# Refining a nanobody against a gammaproteobacterial acetyltransferase

The target is an acetyltransferase from Gammaproteobacteria.

Target sequence: MIRLIKRLIFFWSAPRLGPDMPLTYYLSFSRRISDKICRIKFASFGKRTEFRVGAYAIETDKIHLGNNVVIRPGSMLFASPLSNDLKQIVIEDDVMLGSGVHIYVSNHTFSDVSKPIIWQGHQNVRPVHIGRGAWIGANVVILPGVSIGENSVIGAGSIVTHSIPARVVACGNPAKVIRLLDNRHPDSA

Starting nanobody, numbered sequentially rather than by an antibody scheme: QVQLVETGGGLVQAGGSLRLSCAASGNSISGYSMGWYRQAPGKQRELVAAILDSGEIIYADSVQGRFTISRDNAKNAVYLQMNSLTPEDTAVYFCNAWGSNLRDNPGRGSYWGQGTQVTVSS

Predicted starting complex, target first:
Amino acid sequence: MIRLIKRLIFFWSAPRLGPDMPLTYYLSFSRRISDKICRIKFASFGKRTEFRVGAYAIETDKIHLGNNVVIRPGSMLFASPLSNDLKQIVIEDDVMLGSGVHIYVSNHTFSDVSKPIIWQGHQNVRPVHIGRGAWIGANVVILPGVSIGENSVIGAGSIVTHSIPARVVACGNPAKVIRLLDNRHPDSA
Amino acid sequence: QVQLVETGGGLVQAGGSLRLSCAASGNSISGYSMGWYRQAPGKQRELVAAILDSGEIIYADSVQGRFTISRDNAKNAVYLQMNSLTPEDTAVYFCNAWGSNLRDNPGRGSYWGQGTQVTVSS
């Protein structure tokens, strides 16, 4: 009985929505239940925002989601317990993440050739920011320290290693700006 | 927190030149990506020129060869030299700084100035 109660308290309080957490299953029951769970777990979770079933996040109390944000299945938001910074991943209003998007805020250290990388720890946390109205294509990976400017489009499958200016299309590995969004071109991204 | 103030706008005849300046205060701009955007009446804001923290420089096709972006980290400023101006360059020009490694605001993403009007007559 006491062991079961401690387990339930952990699942409720832990800042995590992963496949190993029972509350992740309850996101599918109704929109109202999903909203309640996400508002408890995320540092902020705006109106009309959807953290869809099959999306995962860790250190959710360090993740801020604005209004009208869509996080599609397979996407993974990885904040880090290794920093007290409470704004490690910030996704502004009207952002769409395609399926399978991965966001990281830290890397393992790997420079010591004398021992396995698993024993070398982590580099400093570098926050990620996604600006208002950006569209992140399916299977994009966003590396630590990246800022994506407002209304920019990241092509599916890209690896974003450097910050992207506002109102552009970027794609590739590493992602490069390939097109500027201006008032003259039809939308064909 | 970084604050950006644009100067150097004004009225100029077609074929003329202007030099826009963007003065930054509150923090050093070294390590930021910097850019100039413009917005004509009834239009959306669009990128004109950028100088990335990597040193890479990007220009819009419509200004390539006519405009030059530069930065002076010692003066904490970014410049846009605009030559061979046409009436289609008439807009409010905005300075922008971005990068998630911002020392004073890791979750902000970018800073915008208030803009300076450029009007090209004839």

All structures and outcomes described here come from computation, and none has been measured in an experiment.

## Round 1: W98G

The binder's W98, in CDR3, rests against I164 and P165 in a target loop. Replacing it with glycine gives a poorer predicted binder, and the starting design remains the incumbent.

The variant has no reliable modelled pose. Glycine offers no side chain for these nonpolar residues to lean on, so the loss of packing is a likely cause.

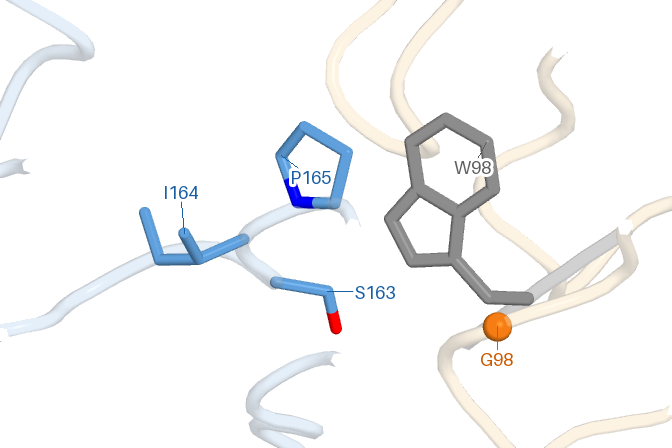
W98G beside target residues S163, I164 and P165, with the old side chain in gray, the new one in orange and the target's residues in blue. Only one of the repeated predictions is pictured each time, with dashes for its possible hydrogen bonds; the text counts only contacts that most of the models share.

## Round 2: W98V+N101G

The same tryptophan, lying on the target's I164 and P165, becomes valine. Meanwhile CDR3's N101, which only grazes the target's R126 and G145, becomes glycine. The pair is predicted to bind far more tightly and becomes the incumbent.

V98 packs against the target's S147 and G149, while G101 makes no lasting contact. The binder's S33 gains packing and a backbone hydrogen bond with target S163, and its D53 gains a hydrogen bond to H162. Its G109 loses a bond to S147. A smaller residue at 98 may let CDR1 and CDR2 settle closer, but the two replacements arrive together and neither can take the credit alone.

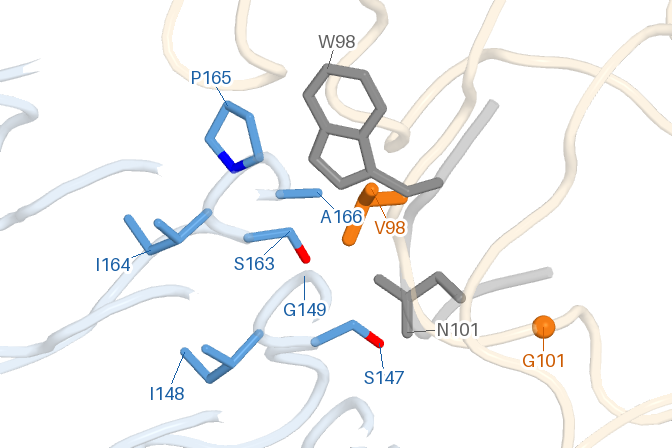
W98V+N101G with target residues S147 to G149 and S163 to A166.

## Round 3: E56H

In CDR2, E56 lies against the target's K176 and hydrogen-bonds to the backbone of V177. With histidine here, the predicted effect is strongly negative, so the glutamate stays.

No trustworthy pose emerges. A flexible, negatively charged side chain seems well suited to reaching a strand's backbone beside a lysine, whereas histidine is shorter and mostly neutral.

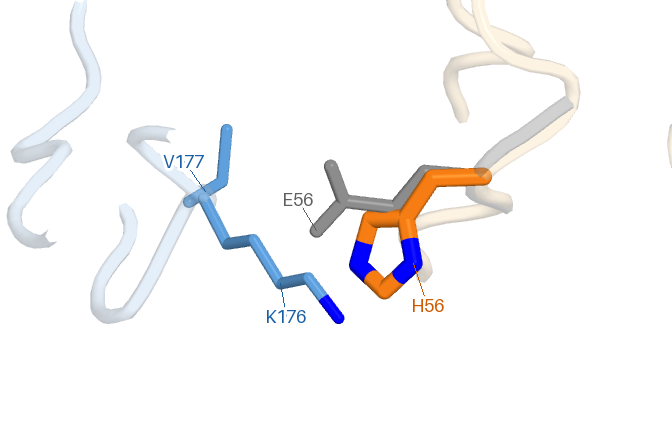
E56H laid onto the earlier design's pose, with target residues K176 and V177.

## Round 4: S30R+V98N

The binder's S30, in CDR1, has no consistent contact with the target, while V98 sits against the target's S147 and G149. This variant is predicted to bind more weakly, and neither replacement is kept.

R30 finds no partner either. N98 hydrogen-bonds to the target's S147, through both side chain and backbone, and to the backbone of I164. The binder's G109 regains its bond to S147, but G99 and S100 lose their backbone bonds to that residue. The change in contacts points toward position 98, though this round cannot separate the two replacements.

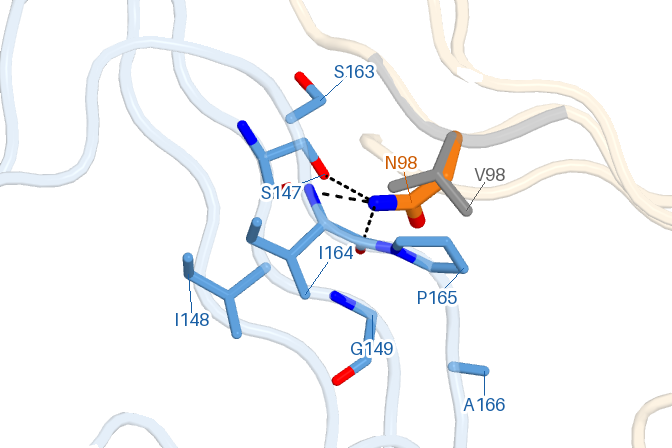
V98N with target residues S147 to G149 and S163 to A166.

## Round 5: L52D+S54G

Both positions belong to CDR2, where L52 leans on the target's P165 and S54 on its H162. The result is a much poorer predicted binder, and the incumbent stands.

The model cannot place this variant with confidence. Aspartate would set a charge against a nonpolar proline ring, and glycine removes a contact while loosening the loop. Either or both could be responsible.

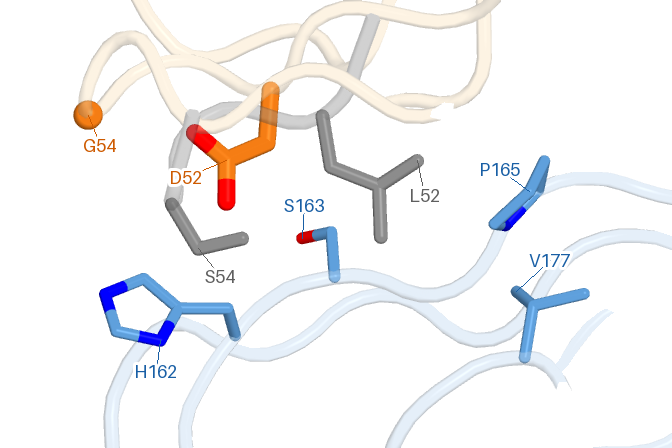
L52D+S54G with target residues H162, S163, P165 and V177.

## Round 6: G109L

G109, late in CDR3, makes only glancing contact with the target's H129 and S147. The predicted effect of leucine is heavily negative, and glycine is retained.

There is no dependable pose to inspect, and such faint contacts do not explain the loss. Leucine may be too bulky, or the loop may need a backbone shape that glycine adopts more easily.

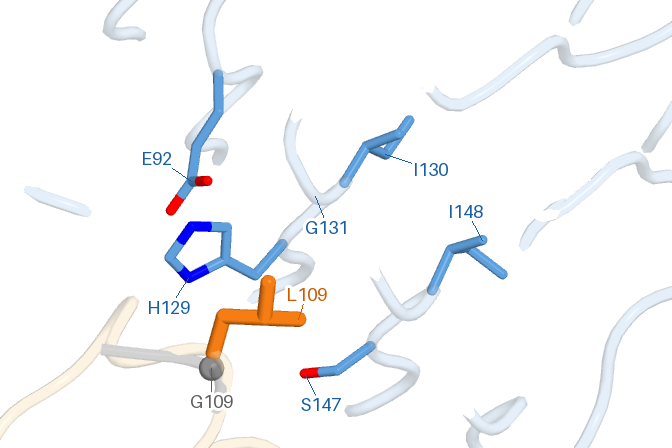
G109L with target residues E92, H129, I130, G131, S147 and I148.

## Round 7: L52I

Here the binder's L52, which covers the target's P165, is exchanged for its isomer. Predicted binding is essentially unchanged, so the incumbent keeps its leucine.

I52 packs on the same proline, although the binder's E56 loses its hydrogen bond to the backbone of target V177. The proline appears to accept either shape of medium-sized aliphatic side chain.

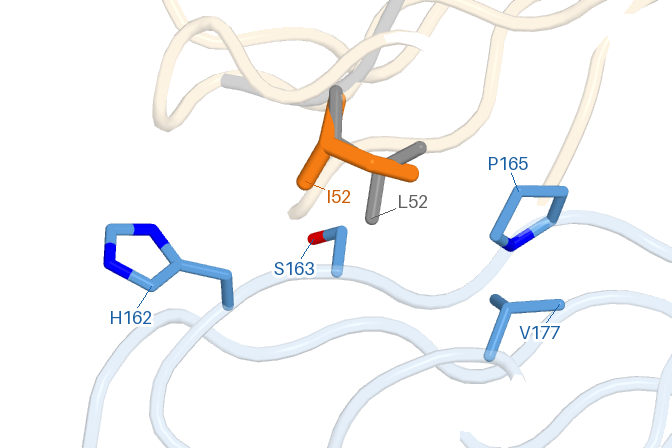
L52I with target residues H162, S163, P165 and V177.

## Round 8: D53S

D53, in CDR2, both touches and hydrogen-bonds to the target's H162. The serine variant is predicted to bind far more weakly and is dropped.

Its placement on the target is uncertain. Serine can form hydrogen bonds too, but it probably lacks the reach and charge that make aspartate a good partner for histidine.

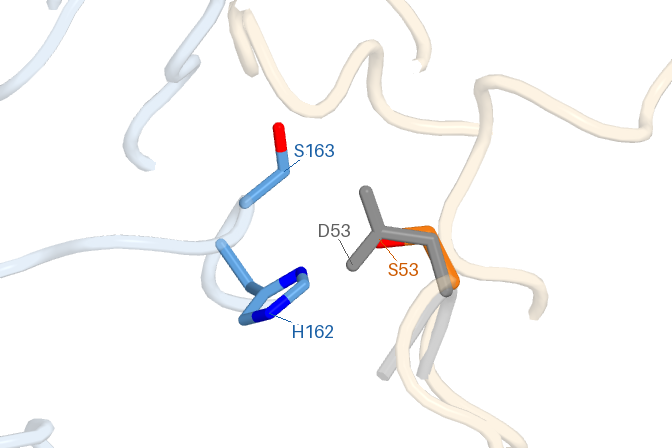
D53S laid onto the earlier design's pose, with target residues H162 and S163.

## Round 9: V98N

Asparagine now appears on its own in place of the binder's V98, which contacts the target's S147 and G149. It makes a poorer predicted binder, and valine stays.

The pattern from round 4 repeats. N98 bonds to the target's S147 and I164, and the binder's G109 bonds to S147, while G99 and S100 let go of it. V98N therefore causes a predicted loss without S30R. Its new hydrogen bonds apparently do not repay the cost of burying a polar group and displacing the existing ones.

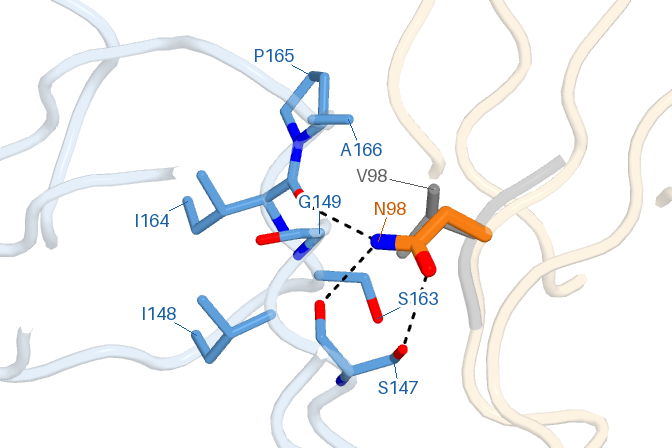
V98N as a single replacement, with target residues S147 to G149 and S163 to A166.

## Round 10: G99L

The binder's G99, in CDR3, hydrogen-bonds through its backbone to the target's S147. Leucine has a large negative predicted effect and is not carried forward.

The variant settles into no convincing pose. A backbone bond requires close approach, which a bulky side chain could prevent by crowding the interface or reshaping the loop.

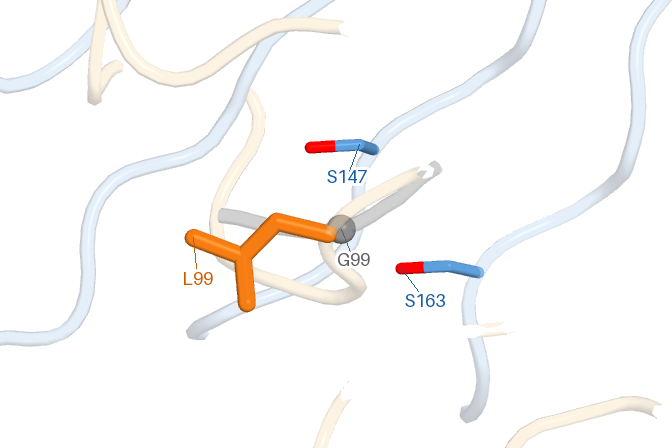
G99L laid onto the earlier design's pose, with target residues S147 and S163.

## Round 11: P106S

P106, in the middle of CDR3, just brushes the target's K87 and P127. With serine, the design is a better predicted binder and takes over as the incumbent.

The backbone of S106 forms a hydrogen bond with target K87. Proline restricts its backbone and has no amide hydrogen, so removing it plausibly frees the loop to make this contact.

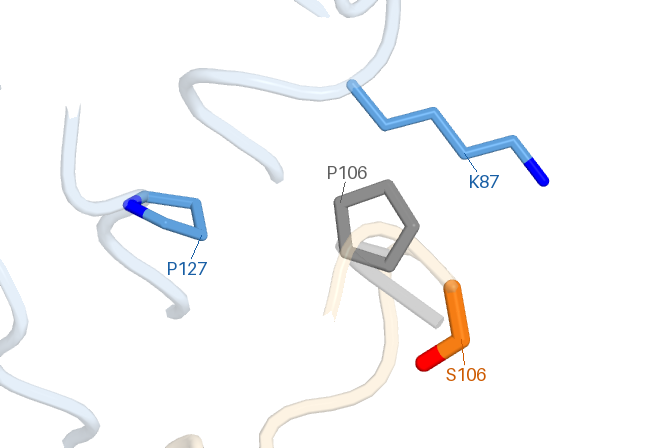
P106S with target residues K87 and P127.

## Round 12: S100G

In the incumbent, CDR3's S100 sits lightly against the target's P127, G145 and S147. The predicted effect of glycine is positive, and S100G joins the replacements carried forward.

G100 itself has no persistent contact, but the pose shifts. The binder's V98 now also reaches target I148, and its N105 packs on P127 and hydrogen-bonds to the backbone of V125. The benefit looks indirect, with a smaller, more flexible residue letting other parts of CDR3 fit better.

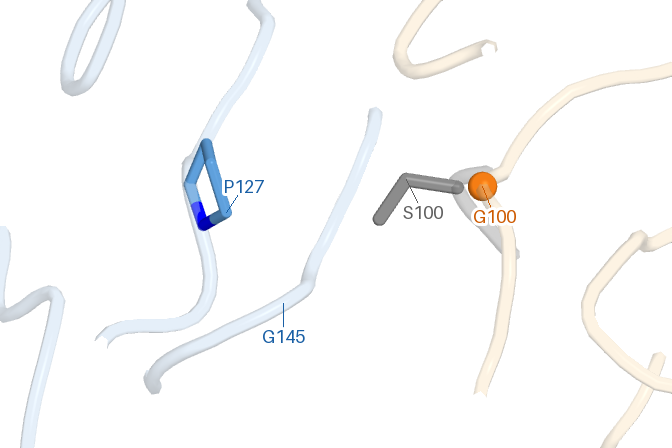
S100G with target residues P127 and G145.

## Round 13: V98I

The binder's V98 now nestles against the target's S147, I148 and G149, and isoleucine adds a single carbon. The variant is predicted to bind much more weakly, leaving the incumbent in place.

I98 keeps only the S147 contact. The binder's N105 loses its hold on target V125 and P127, and its R108 comes away from H129. The space seems closely matched to valine, so even a little extra bulk may push CDR3 out of position.

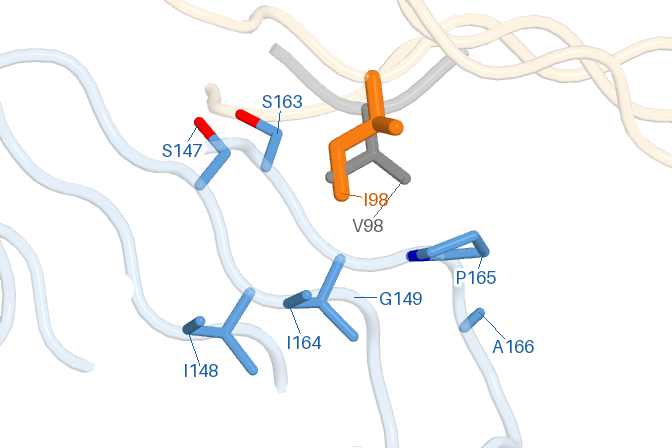
V98I with target residues S147 to G149 and S163 to A166.

## Round 14: S33D+N105D

In CDR1, S33 touches the target's S163 and bonds to its backbone. In CDR3, N105 bonds to the backbone of target V125 and rests on P127. Two aspartates make a far poorer predicted binder, and both are discarded.

No credible pose is found. Serine and asparagine can donate hydrogen bonds to backbone carbonyls, which a charged aspartate cannot. That could matter at either site, and the pair does not reveal which.

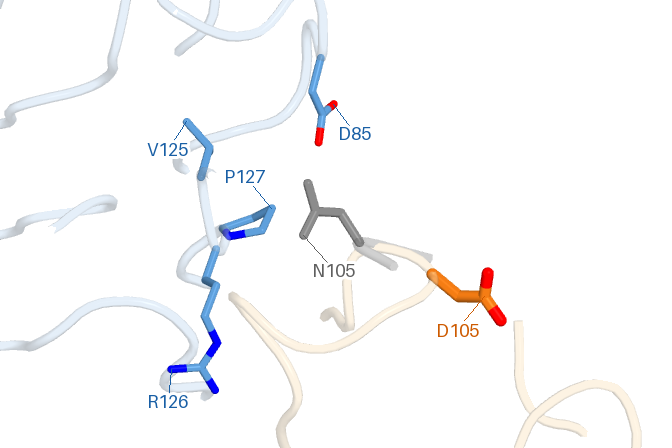
N105D laid onto the earlier design's pose, with target residues D85, V125, R126 and P127.

## Round 15: S33Q

The binder's S33, with its packing and backbone bond at target S163, is now replaced alone. Glutamine's predicted effect is sharply negative, so serine remains.

Again the binder cannot be placed reliably. Glutamine can still donate a hydrogen bond, which suggests that size is the problem. This close contact probably has room only for a short side chain.

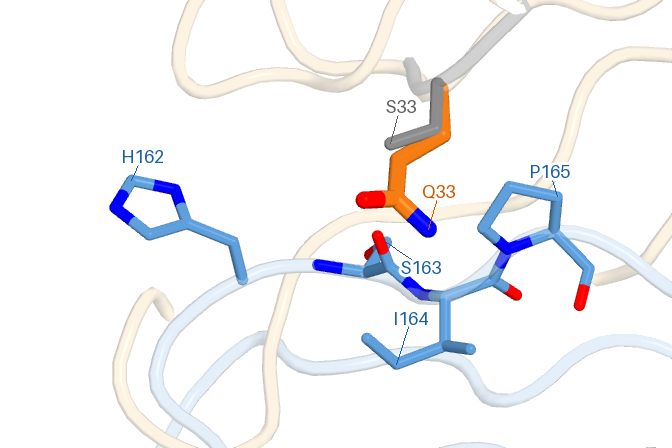
S33Q laid onto the earlier design's pose, with target residues H162, S163, I164 and P165.

## Round 16: N105V

The binder's N105 holds the backbone of target V125 and lies against P127. With valine, the design is predicted to bind more weakly, and the incumbent is unchanged.

The pose shifts, leaving V105 without a regular partner. The binder's V98 loses target I148, and its R108 loses a bond to the backbone of P127, though it also escapes the like charge of R126. Valine's side chain cannot hydrogen-bond, so it likely removes an anchor that steadies the loop.

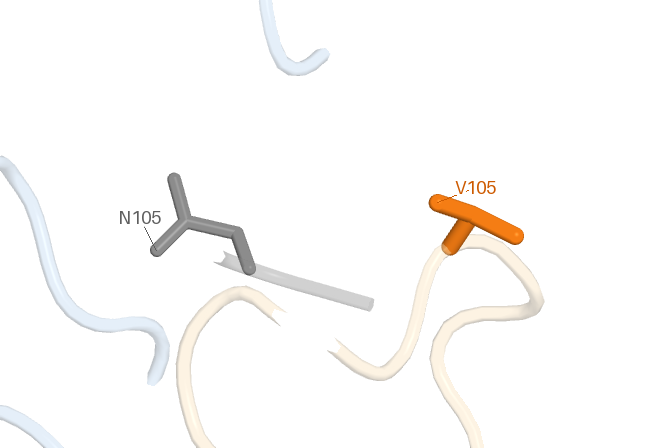
N105V with the old binder laid onto the new pose, where no target residue is close enough to be drawn.

## The resulting design

The best design is the incumbent from round 12, carrying W98V+S100G+N101G+P106S. It is a far better predicted binder than the starting nanobody, and its interface is modelled with confidence.

Final sequence: QVQLVETGGGLVQAGGSLRLSCAASGNSISGYSMGWYRQAPGKQRELVAAILDSGEIIYADSVQGRFTISRDNAKNAVYLQMNSLTPEDTAVYFCNAVGGGLRDNSGRGSYWGQGTQVTVSS

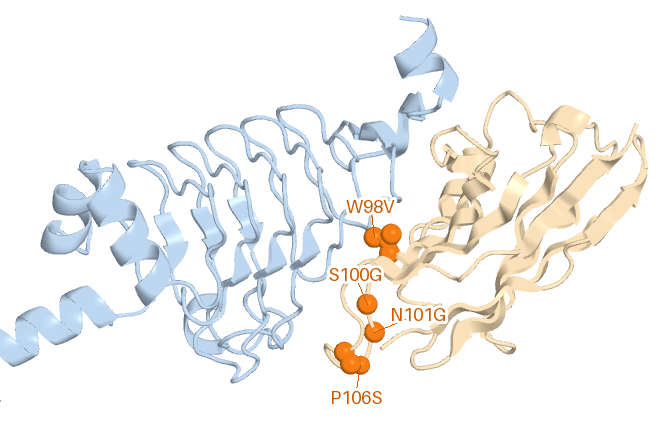
The whole final complex, with the target in pale blue, the binder in pale orange and the side chains that differ from the start as orange spheres.

## What this target wants from a binder

The predictions favor a close fit to the target's loops, with many hydrogen bonds to their backbone. In CDR3, that means a compact nonpolar valine at 98 against target S147 to G149, and glycines at 99, 100 and 109. Asparagine at 105 holds target V125 and P127, while the binder's R108 bonds to the backbone of P127 and G145. Serine is preferred to proline at 106, although its bond to target K87 is not among the final contacts. G101 is never tested alone.

Along the target's H162 to P165, the favored binder residues are a small serine at 33, aspartate at 53 and leucine or isoleucine at 52. Glutamate at 56 suits the neighbouring target strand at K176 and V177.

The framework contributes too, though no round varies it. The binder's Y37 and W112 meet target A166, with W112 also bonding to E150. Binder residues 43 to 47 run along target R167, L180, D182 and N183.

The predictions argue against extra bulk at binder positions 33, 98, 99 and 109, against asparagine or glycine at 98, and against giving up the polar contacts at 53, 56 and 105. Every gain here comes with the removal of bulk or rigidity from CDR3, while its short-range contacts with the target leave little room to add any.